# Reading the LmbU interface through mutations in a minibinder

Let's begin with a tryptophan. It sits on a helix of LmbU, from Nonomuraea rubra, among nonpolar side chains and close to an exposed strand edge. This is the site facing our 64-residue minibinder. All the structures and binding effects we discuss are computed, not measured, and may be mistaken.

Here is the target: MSIEAWKKVGQQIWRISDSSTWWLGDWLVYGQRRFPDRYQRAIEETSLDYQTLRNYAWVARKFSPGRRRASLSLQHHAEVAALPEPLQDEWLDRAQELGWSRNRLRAHIRETAERQLAELAAEVQVRIEISAEQRTRWESAAGRARHDLGDWIVAMLNRAAVQCHAD

And here is the starting binder: SFNPRRSREKMQMAINERRRMARLARMLRGYGYRVTLVTTAEITTDPDGRLILTITFRGSAVKQ

A model of the two together, with the target as the first chain:
Amino acid sequence: MSIEAWKKVGQQIWRISDSSTWWLGDWLVYGQRRFPDRYQRAIEETSLDYQTLRNYAWVARKFSPGRRRASLSLQHHAEVAALPEPLQDEWLDRAQELGWSRNRLRAHIRETAERQLAELAAEVQVRIEISAEQRTRWESAAGRARHDLGDWIVAMLNRAAVQCHAD
Amino acid sequence: SFNPRRSREKMQMAINERRRMARLARMLRGYGYRVTLVTTAEITTDPDGRLILTITFRGSAVKQ
């Protein structure tokens, strides 16, 4: 077996394991209003504790099948389940695009919340590492536009921010 | 004389640069802000020699 085949099998195993958590959640949601002792029965049938089963049901209720990201775990979805749907989608899209683990997703959400609390009335500062190649490209573009580099970056970001709001 | 290939290349470079800036703006939104106004931008070198872009902006908190 090649390393690539071994990796594909591992991905399939993970997909089955994660899918079972969604199926348990959906099973518990189906039981709502139908079986008053559903959690007691679920504990007996699965050997999972009440908190785990309750979490699966809660996440499954928050995310219809069409909104679930197959490449992200149920636990990724759990991290955003309390947020409004537009924010859920934005965080899940970023986690998917950047390959974030569940813990890294949680850390970014926490950092954002802490920054918001600290800077409600004040301007926000963000520091980003860039490459020398990127600086050179931006210096050339600013020069062609007859702009100071900082002013050019501000103008371009404000244009981009307007386009993002118009989505 | 006019060179259409060079004109298309300049257009593509401008499009690519706008895409890079749009990605940066989306990353700022990932910090939980909807950016309303960028006020300053500065590139500096930290003590380790890394290039750091510092962006100051006003943003609204994304709805809870």

That tryptophan is W138. Any residue we meet numbered above 64 belongs to the target. The binder's second strand pairs, backbone to backbone, with target V124, V126, I128 and I130, while its helix and first strand cover the surface around W138, I153 and L157. We compare each mutant with the working design, the best so far.

## A22->Y/G32->A

We build A22->Y/G32->A from the starting design, and it is the weaker predicted binder. In the binder's helix, A22 grazes target A160, whereas tyrosine finds no lasting partner. In the loop, A32 gains only a brush with H165. Losing glycine's flexibility could matter, but these faint contacts settle little.

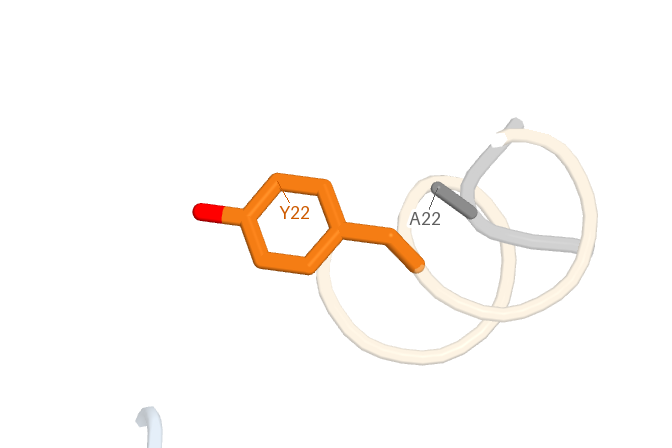
A22->Y, with the old binder laid onto the new pose: old side chains are gray, new ones orange and target residues blue, though none is close enough to draw here. Here and below, any dashes link polar atoms that lie close in one sampled model; the text goes by what most predictions agree on, which may be fewer bonds.

## R29->Y

The R29->Y complex is predicted to hold about as tightly as the working design. This helical arginine only skims target C164, and tyrosine makes no regular contact. Binder R58 also leaves E123. An aromatic ring seems to offer nothing here, so we keep the starting sequence.

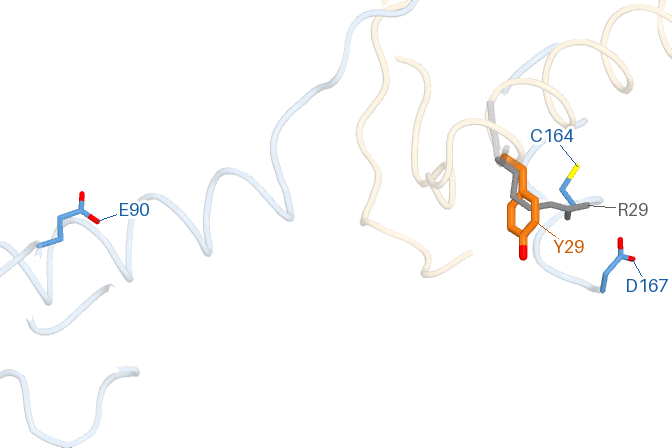
R29->Y with target E90, C164 and D167.

## E17->D/R20->L/L51->E

With E17->D/R20->L/L51->E, the modelled grip neither tightens nor loosens. On the helix, D17 hydrogen-bonds to target Q134 and forms a salt bridge with R137. L20 replaces a positive charge near R137 with packing against Q134 and W138. On the second strand, E51 keeps its backbone pairing and forms a salt bridge with R135, but loses A132. The cost of stripping water from the charges may offset these attractive pairings.

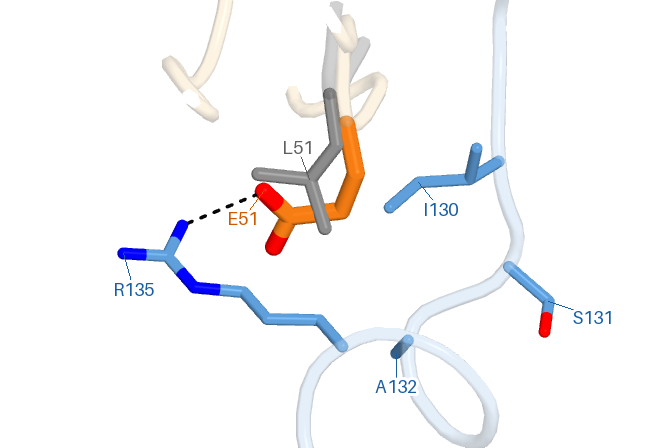
L51->E with target I130, S131, A132 and R135.

## Y33->F/R58->L/Q64->N

For Y33->F/R58->L/Q64->N, the predicted outcome is a wash. The ring at strand position 33 meets target V124 with or without its hydroxyl. Leucine rests against E123 as arginine did, suggesting that charge matters little at 58. Neither residue at the binder's tip engages the target.

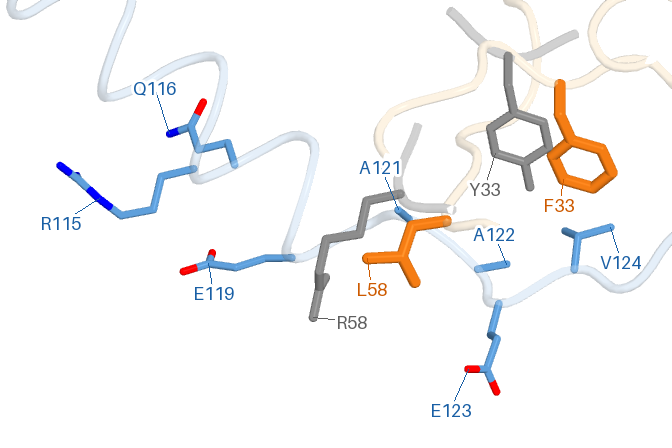
R58->L and Y33->F with target residues including E119, E123 and V124.

## R29->W/I55->N

Built from the same working design, R29->W/I55->N is a far weaker predicted binder. It cannot be placed reliably, so its contacts are unknown. The original I55 pairs with target V126 and leans on L157. A polar amide in that greasy spot is a plausible culprit, though we cannot exclude the tryptophan.

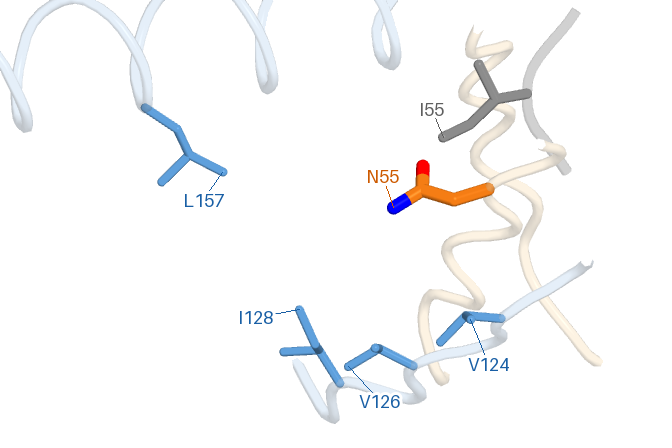
I55->N with target V124, V126, I128 and L157.

## L24->W/R34->L/R58->Y

The L24->W/R34->L/R58->Y complex is expected to bind much as the working design does. Helical W24 keeps target I128 and reaches I130 and W138, but gives up L157. L34 and Y58 inherit the arginines' contacts with H165 and E123. The larger ring seems to redistribute packing without improving it.

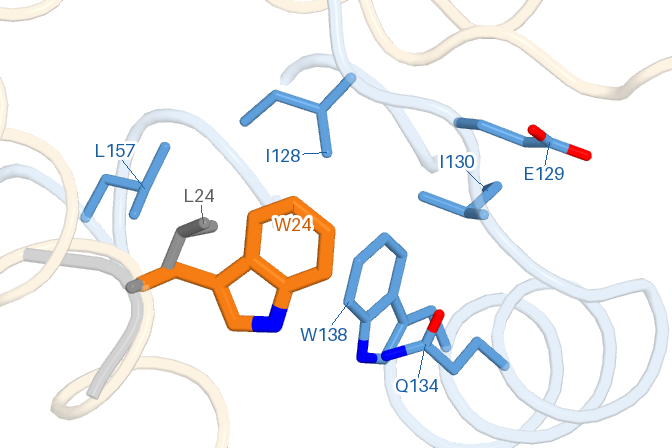
L24->W with target residues including I128, I130, W138 and L157.

## Y31->H/V38->I/I55->V

Under Y31->H/V38->I/I55->V, the computed grip stays about the same. Histidine in the helix weakens the contact with target V126. On the strands, I38 retains V154, L157 and N158, while V55 retains the pairing with V126 and the contact with L157. Both remain branched and nonpolar, which probably explains the tolerance.

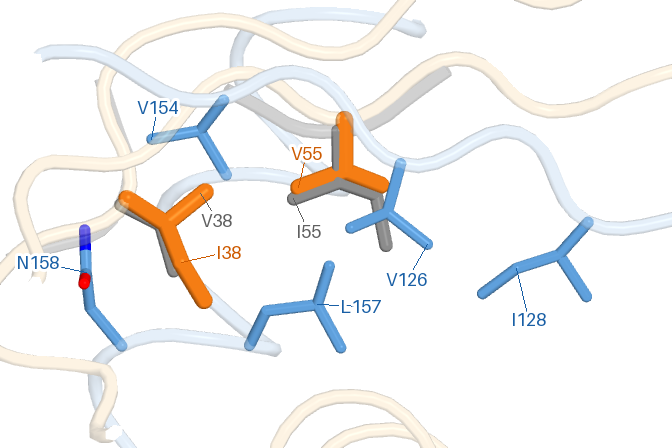
V38->I and I55->V with target V126, I128, V154, L157 and N158.

## R34->N/Q64->Y

The predicted result for R34->N/Q64->Y is a draw. Asparagine on the first strand lets go of target H165, and the terminal tyrosine finds no partner. Small changes appear elsewhere, including a salt bridge from binder E17 to R137. The contact made by R34 looks dispensable.

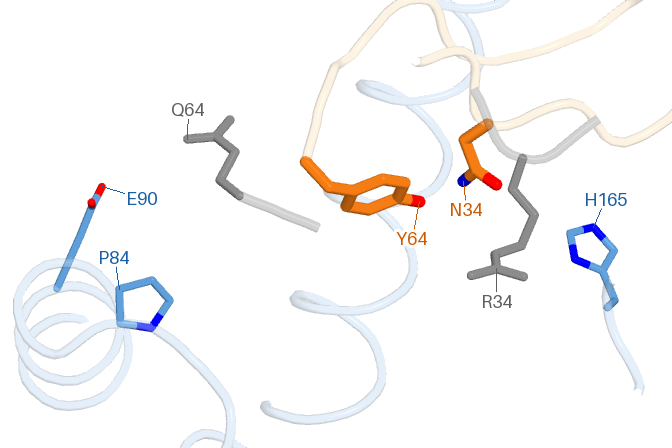
R34->N and Q64->Y with target P84, E90 and H165.

## F57->M

Next we make F57->M, and it is the weaker predicted binder. Methionine preserves the strand pairing with target V124 and still touches V124 and V126, so the contacts don't explain the loss. Perhaps a rigid, flat ring covers these valines better than a flexible chain.

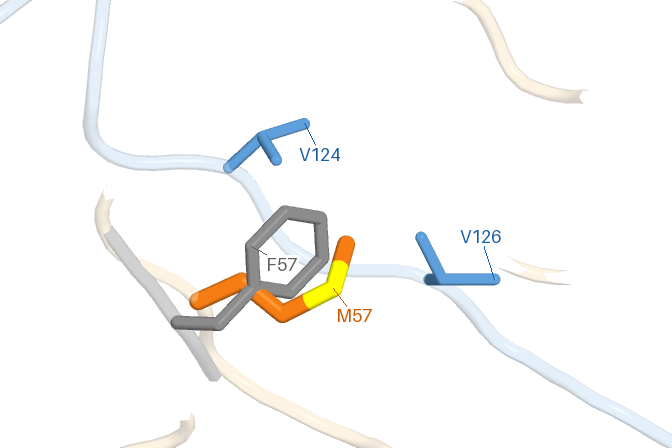
F57->M with target V124 and V126.

## M21->I/R34->P

The M21->I/R34->P complex is predicted to bind less tightly, and its arrangement is uncertain. M21 normally reaches from the helix to target W138, W152, M156 and L157, while R34 touches H165. Isoleucine may fit that cluster poorly, and proline may distort the binder's strand. We cannot separate the two.

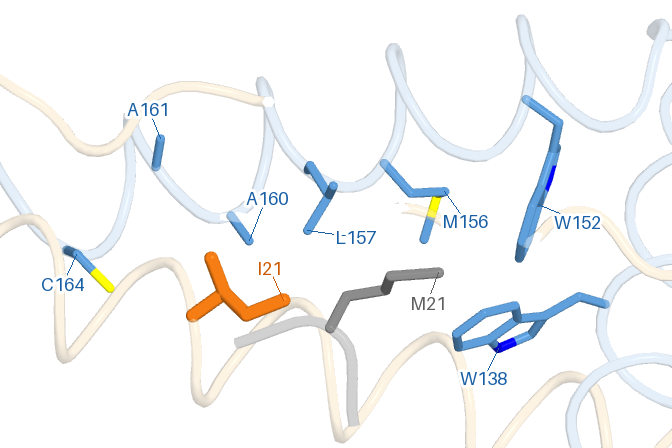
M21->I, laid onto the earlier design's pose, with target residues including W138, W152, M156 and L157.

## R29->E

With R29->E, the predicted grip tightens. Glutamate replaces the glancing contact with target C164 by a hydrogen bond to H165. Elsewhere, binder E17 forms a salt bridge with R137, while L53 leaves I153 and R58 leaves E123. Since tyrosine here changed little, the benefit probably comes from the carboxylate, beyond simply removing arginine. This becomes the working design.

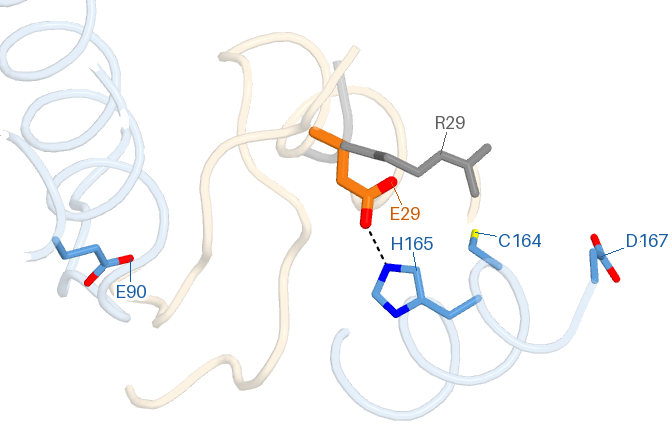
R29->E with target E90, C164, H165 and D167.

## A41->G/L53->F

Against this new reference, A41->G/L53->F is a large predicted loss, with no trustworthy placement. Before the mutations, binder A41 touches target I153, and L53 pairs with I128 while contacting I130 and W138. Glycine removes a methyl group and tends to destabilize strands, and phenylalanine changes the shape of the core. Either could contribute.

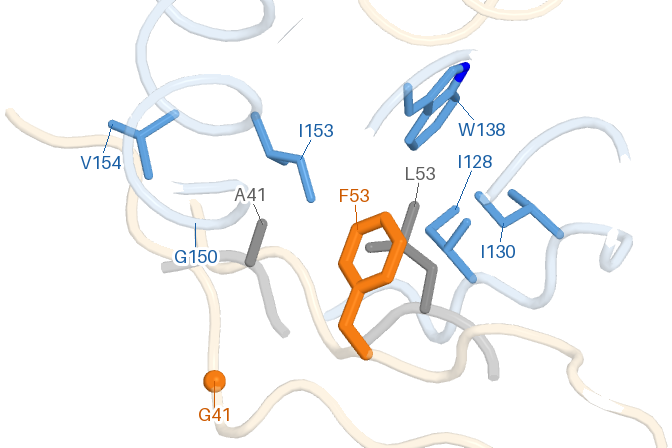
L53->F and A41->G with target I128, I130, W138, G150, I153 and V154.

## M27->Q/Y33->T

We build M27->Q/Y33->T from the working design, and it is the stronger predicted binder. Helical position 27 moves from target I128 to Q116, where glutamine's amide makes a hydrogen bond. Strand position 33 loses V124.

Notice that the pose shifts. Binder F2 now lies against E129, I130 and S131, E17 leaves R137 and W138, and R20 escapes the like charge of R137. The gain may belong to this whole rearrangement, and neither mutation earns sole credit. We carry both forward.

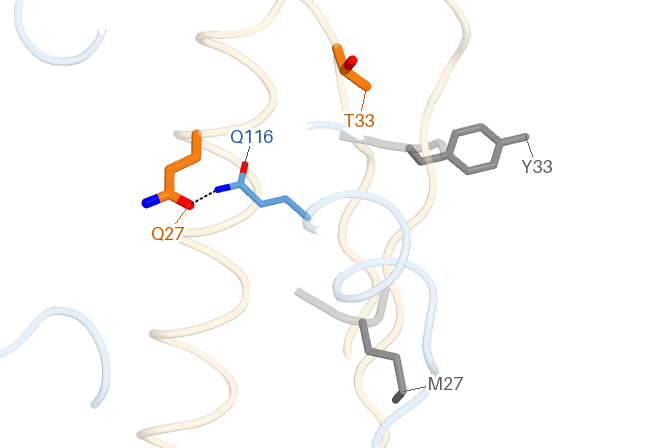
M27->Q and Y33->T, with the old binder laid onto the new pose, beside target Q116.

## E17->R/F57->L

The E17->R/F57->L complex is predicted to bind far less tightly. Helical R17 keeps target V124 and adds L120, including a hydrogen bond to its backbone. L57 stays paired with V124 but loses L157. The pose shifts again, pulling binder F2 off I130 and S131 and breaking the bond from S7 to E129. Losing the ring may hurt, as it did with methionine, but arginine could share the blame.

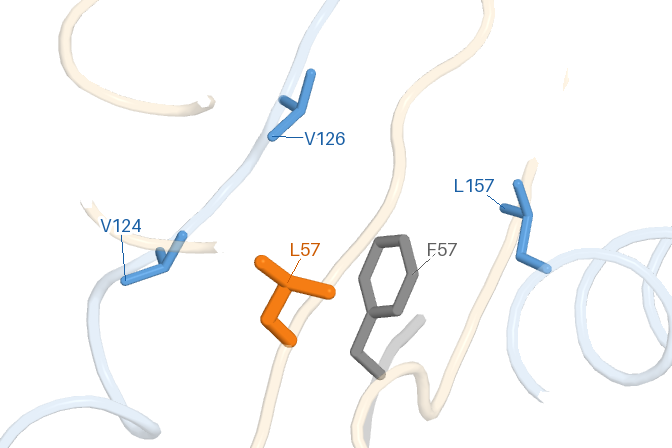
F57->L with target V124, V126 and L157.

## K10->N

With K10->N, the modelled grip loosens. Lysine's long chain lies against target I128, and the shorter asparagine loses that contact. The binder shifts: F2 disengages, E17 and M21 return to W138, and R20 again approaches R137. In this sequence, lysine apparently helps hold the helix in its newer position.

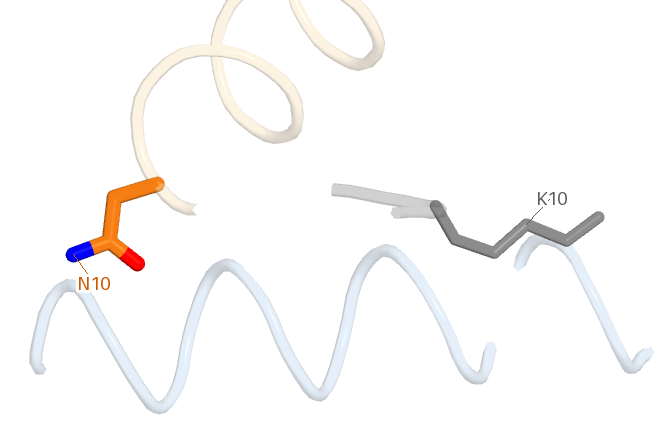
K10->N, with the old binder laid onto the new pose and no target residue near enough to draw.

## I55->R

For I55->R, the predicted outcome is a heavy loss, and no dependable pose emerges. This time the mutation at 55 stands alone. It puts a long, charged side chain where isoleucine meets target L157. Together with the valine and asparagine mutants, this suggests that the middle of the strand needs a compact nonpolar residue.

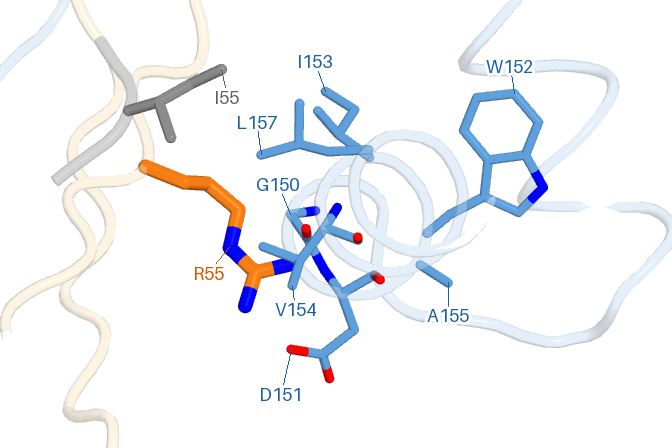
I55->R, laid onto the earlier design's pose, with target residues including I153, V154 and L157.

## R50->K/L53->W

Made from the working design, R50->K/L53->W is predicted to be neither stronger nor weaker. Lysine keeps the contact with target E129. Tryptophan preserves the strand pairing and the packing with I128, W138 and I153, and adds I130 and M156, while binder T54 loses Q125. So a large ring fits here, at least in this pose, and bulk alone is a doubtful explanation for the earlier phenylalanine mutant. We keep leucine.

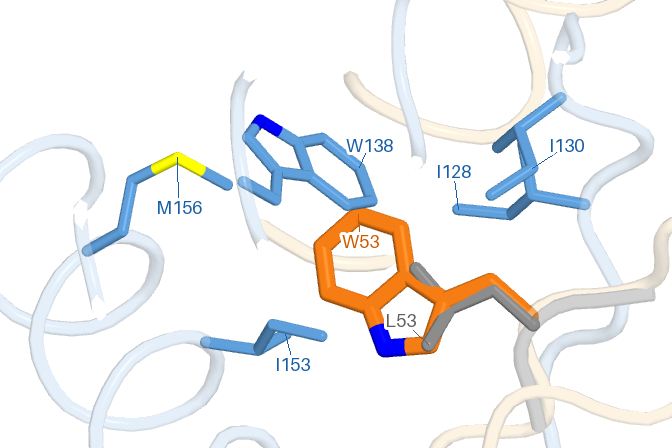
L53->W with target I128, I130, W138, I153 and M156.

## K10->N/R18->A/T33->Y

The K10->N/R18->A/T33->Y complex is predicted to bind more tightly. Here N10 does retain target I128. Helical A18 gives up arginine's hydrogen bond to N158 and contact with A161, and settles against L157. The restored Y33 now meets L117. Binder A41 gains G150, while M21 and L37 leave L120.

Remember that K10->N alone was a predicted loss. Its companions may help seat the helix through nonpolar contacts, though neither is tested alone. All three enter the working design.

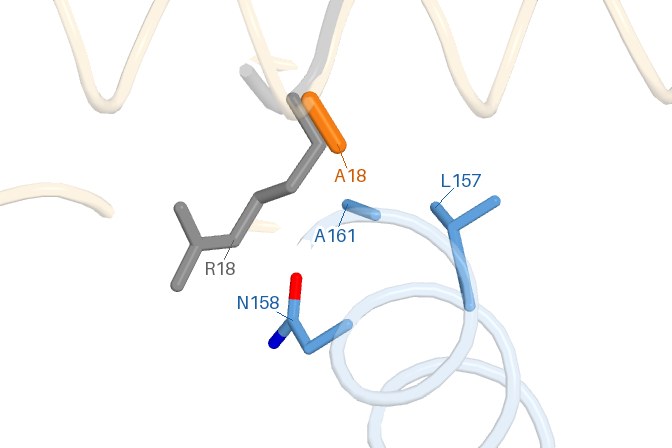
R18->A with target L157, N158 and A161.

## I15->V/A18->L

With I15->V/A18->L, the expected grip is essentially unchanged. Along the helix, V15 keeps target A160 and A161 but loses L157, while L18 keeps L157 and adds N158 and A161. Binder R19 loses its backbone bond to Q163, and F57 trades L157 for V126. Gains and losses plausibly cancel, and we adopt neither mutation.

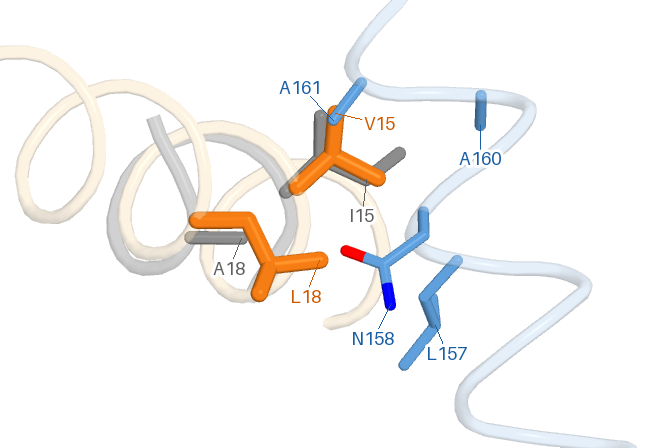
I15->V and A18->L with target L157, N158, A160 and A161.

## The final design

The best design overall carries K10->N/R18->A/M27->Q/R29->E, with tyrosine back at 33: SFNPRRSRENMQMAINEARRMARLARQLEGYGYRVTLVTTAEITTDPDGRLILTITFRGSAVKQ

It is predicted to bind far better than the start, with a confidently modelled interface.

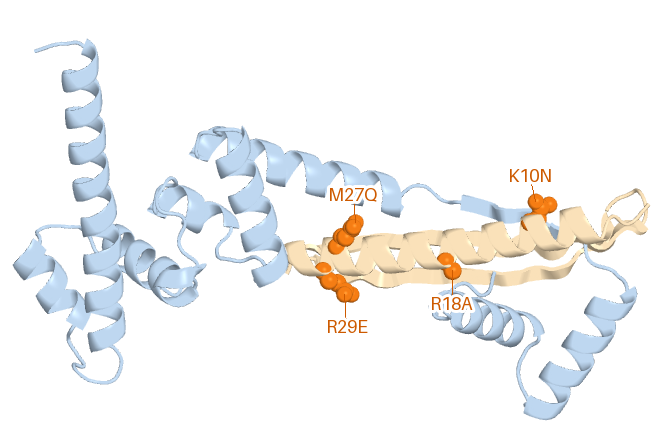
The final complex, with the target pale blue, the binder pale orange and side chains that differ from the start as orange spheres.

## What this target wants

The predictions favor, first, a strand paired with the target's edge: binder 51, 53, 55 and 57 opposite I130, I128, V126 and V124. They favor a nonpolar side chain at 53 beside W138, isoleucine or valine at 55 against L157, and phenylalanine at 57.

They also favor a helix with nonpolar residues at 11, 15 and 18 along the W138 and L157 surface, and leucines at 24 and 28 by L120. Around these, F2 covers E129 to S131, Q27 bonds to Q116, R19 bonds around H165, and Y31 bonds to W91. Several of these roles are never tested in the final pose. Glutamate at 29 helps in the original pose, although it has no steady target contact in the final one.

The things to avoid are polar or charged side chains at 55, losing the ring at 57 and, more tentatively, glycine at 41 or proline at 34. Extra bulk and extra salt bridges bring no reliable predicted gain. And as position 10 shows, we have to judge a mutation together with its neighbours and the pose they produce.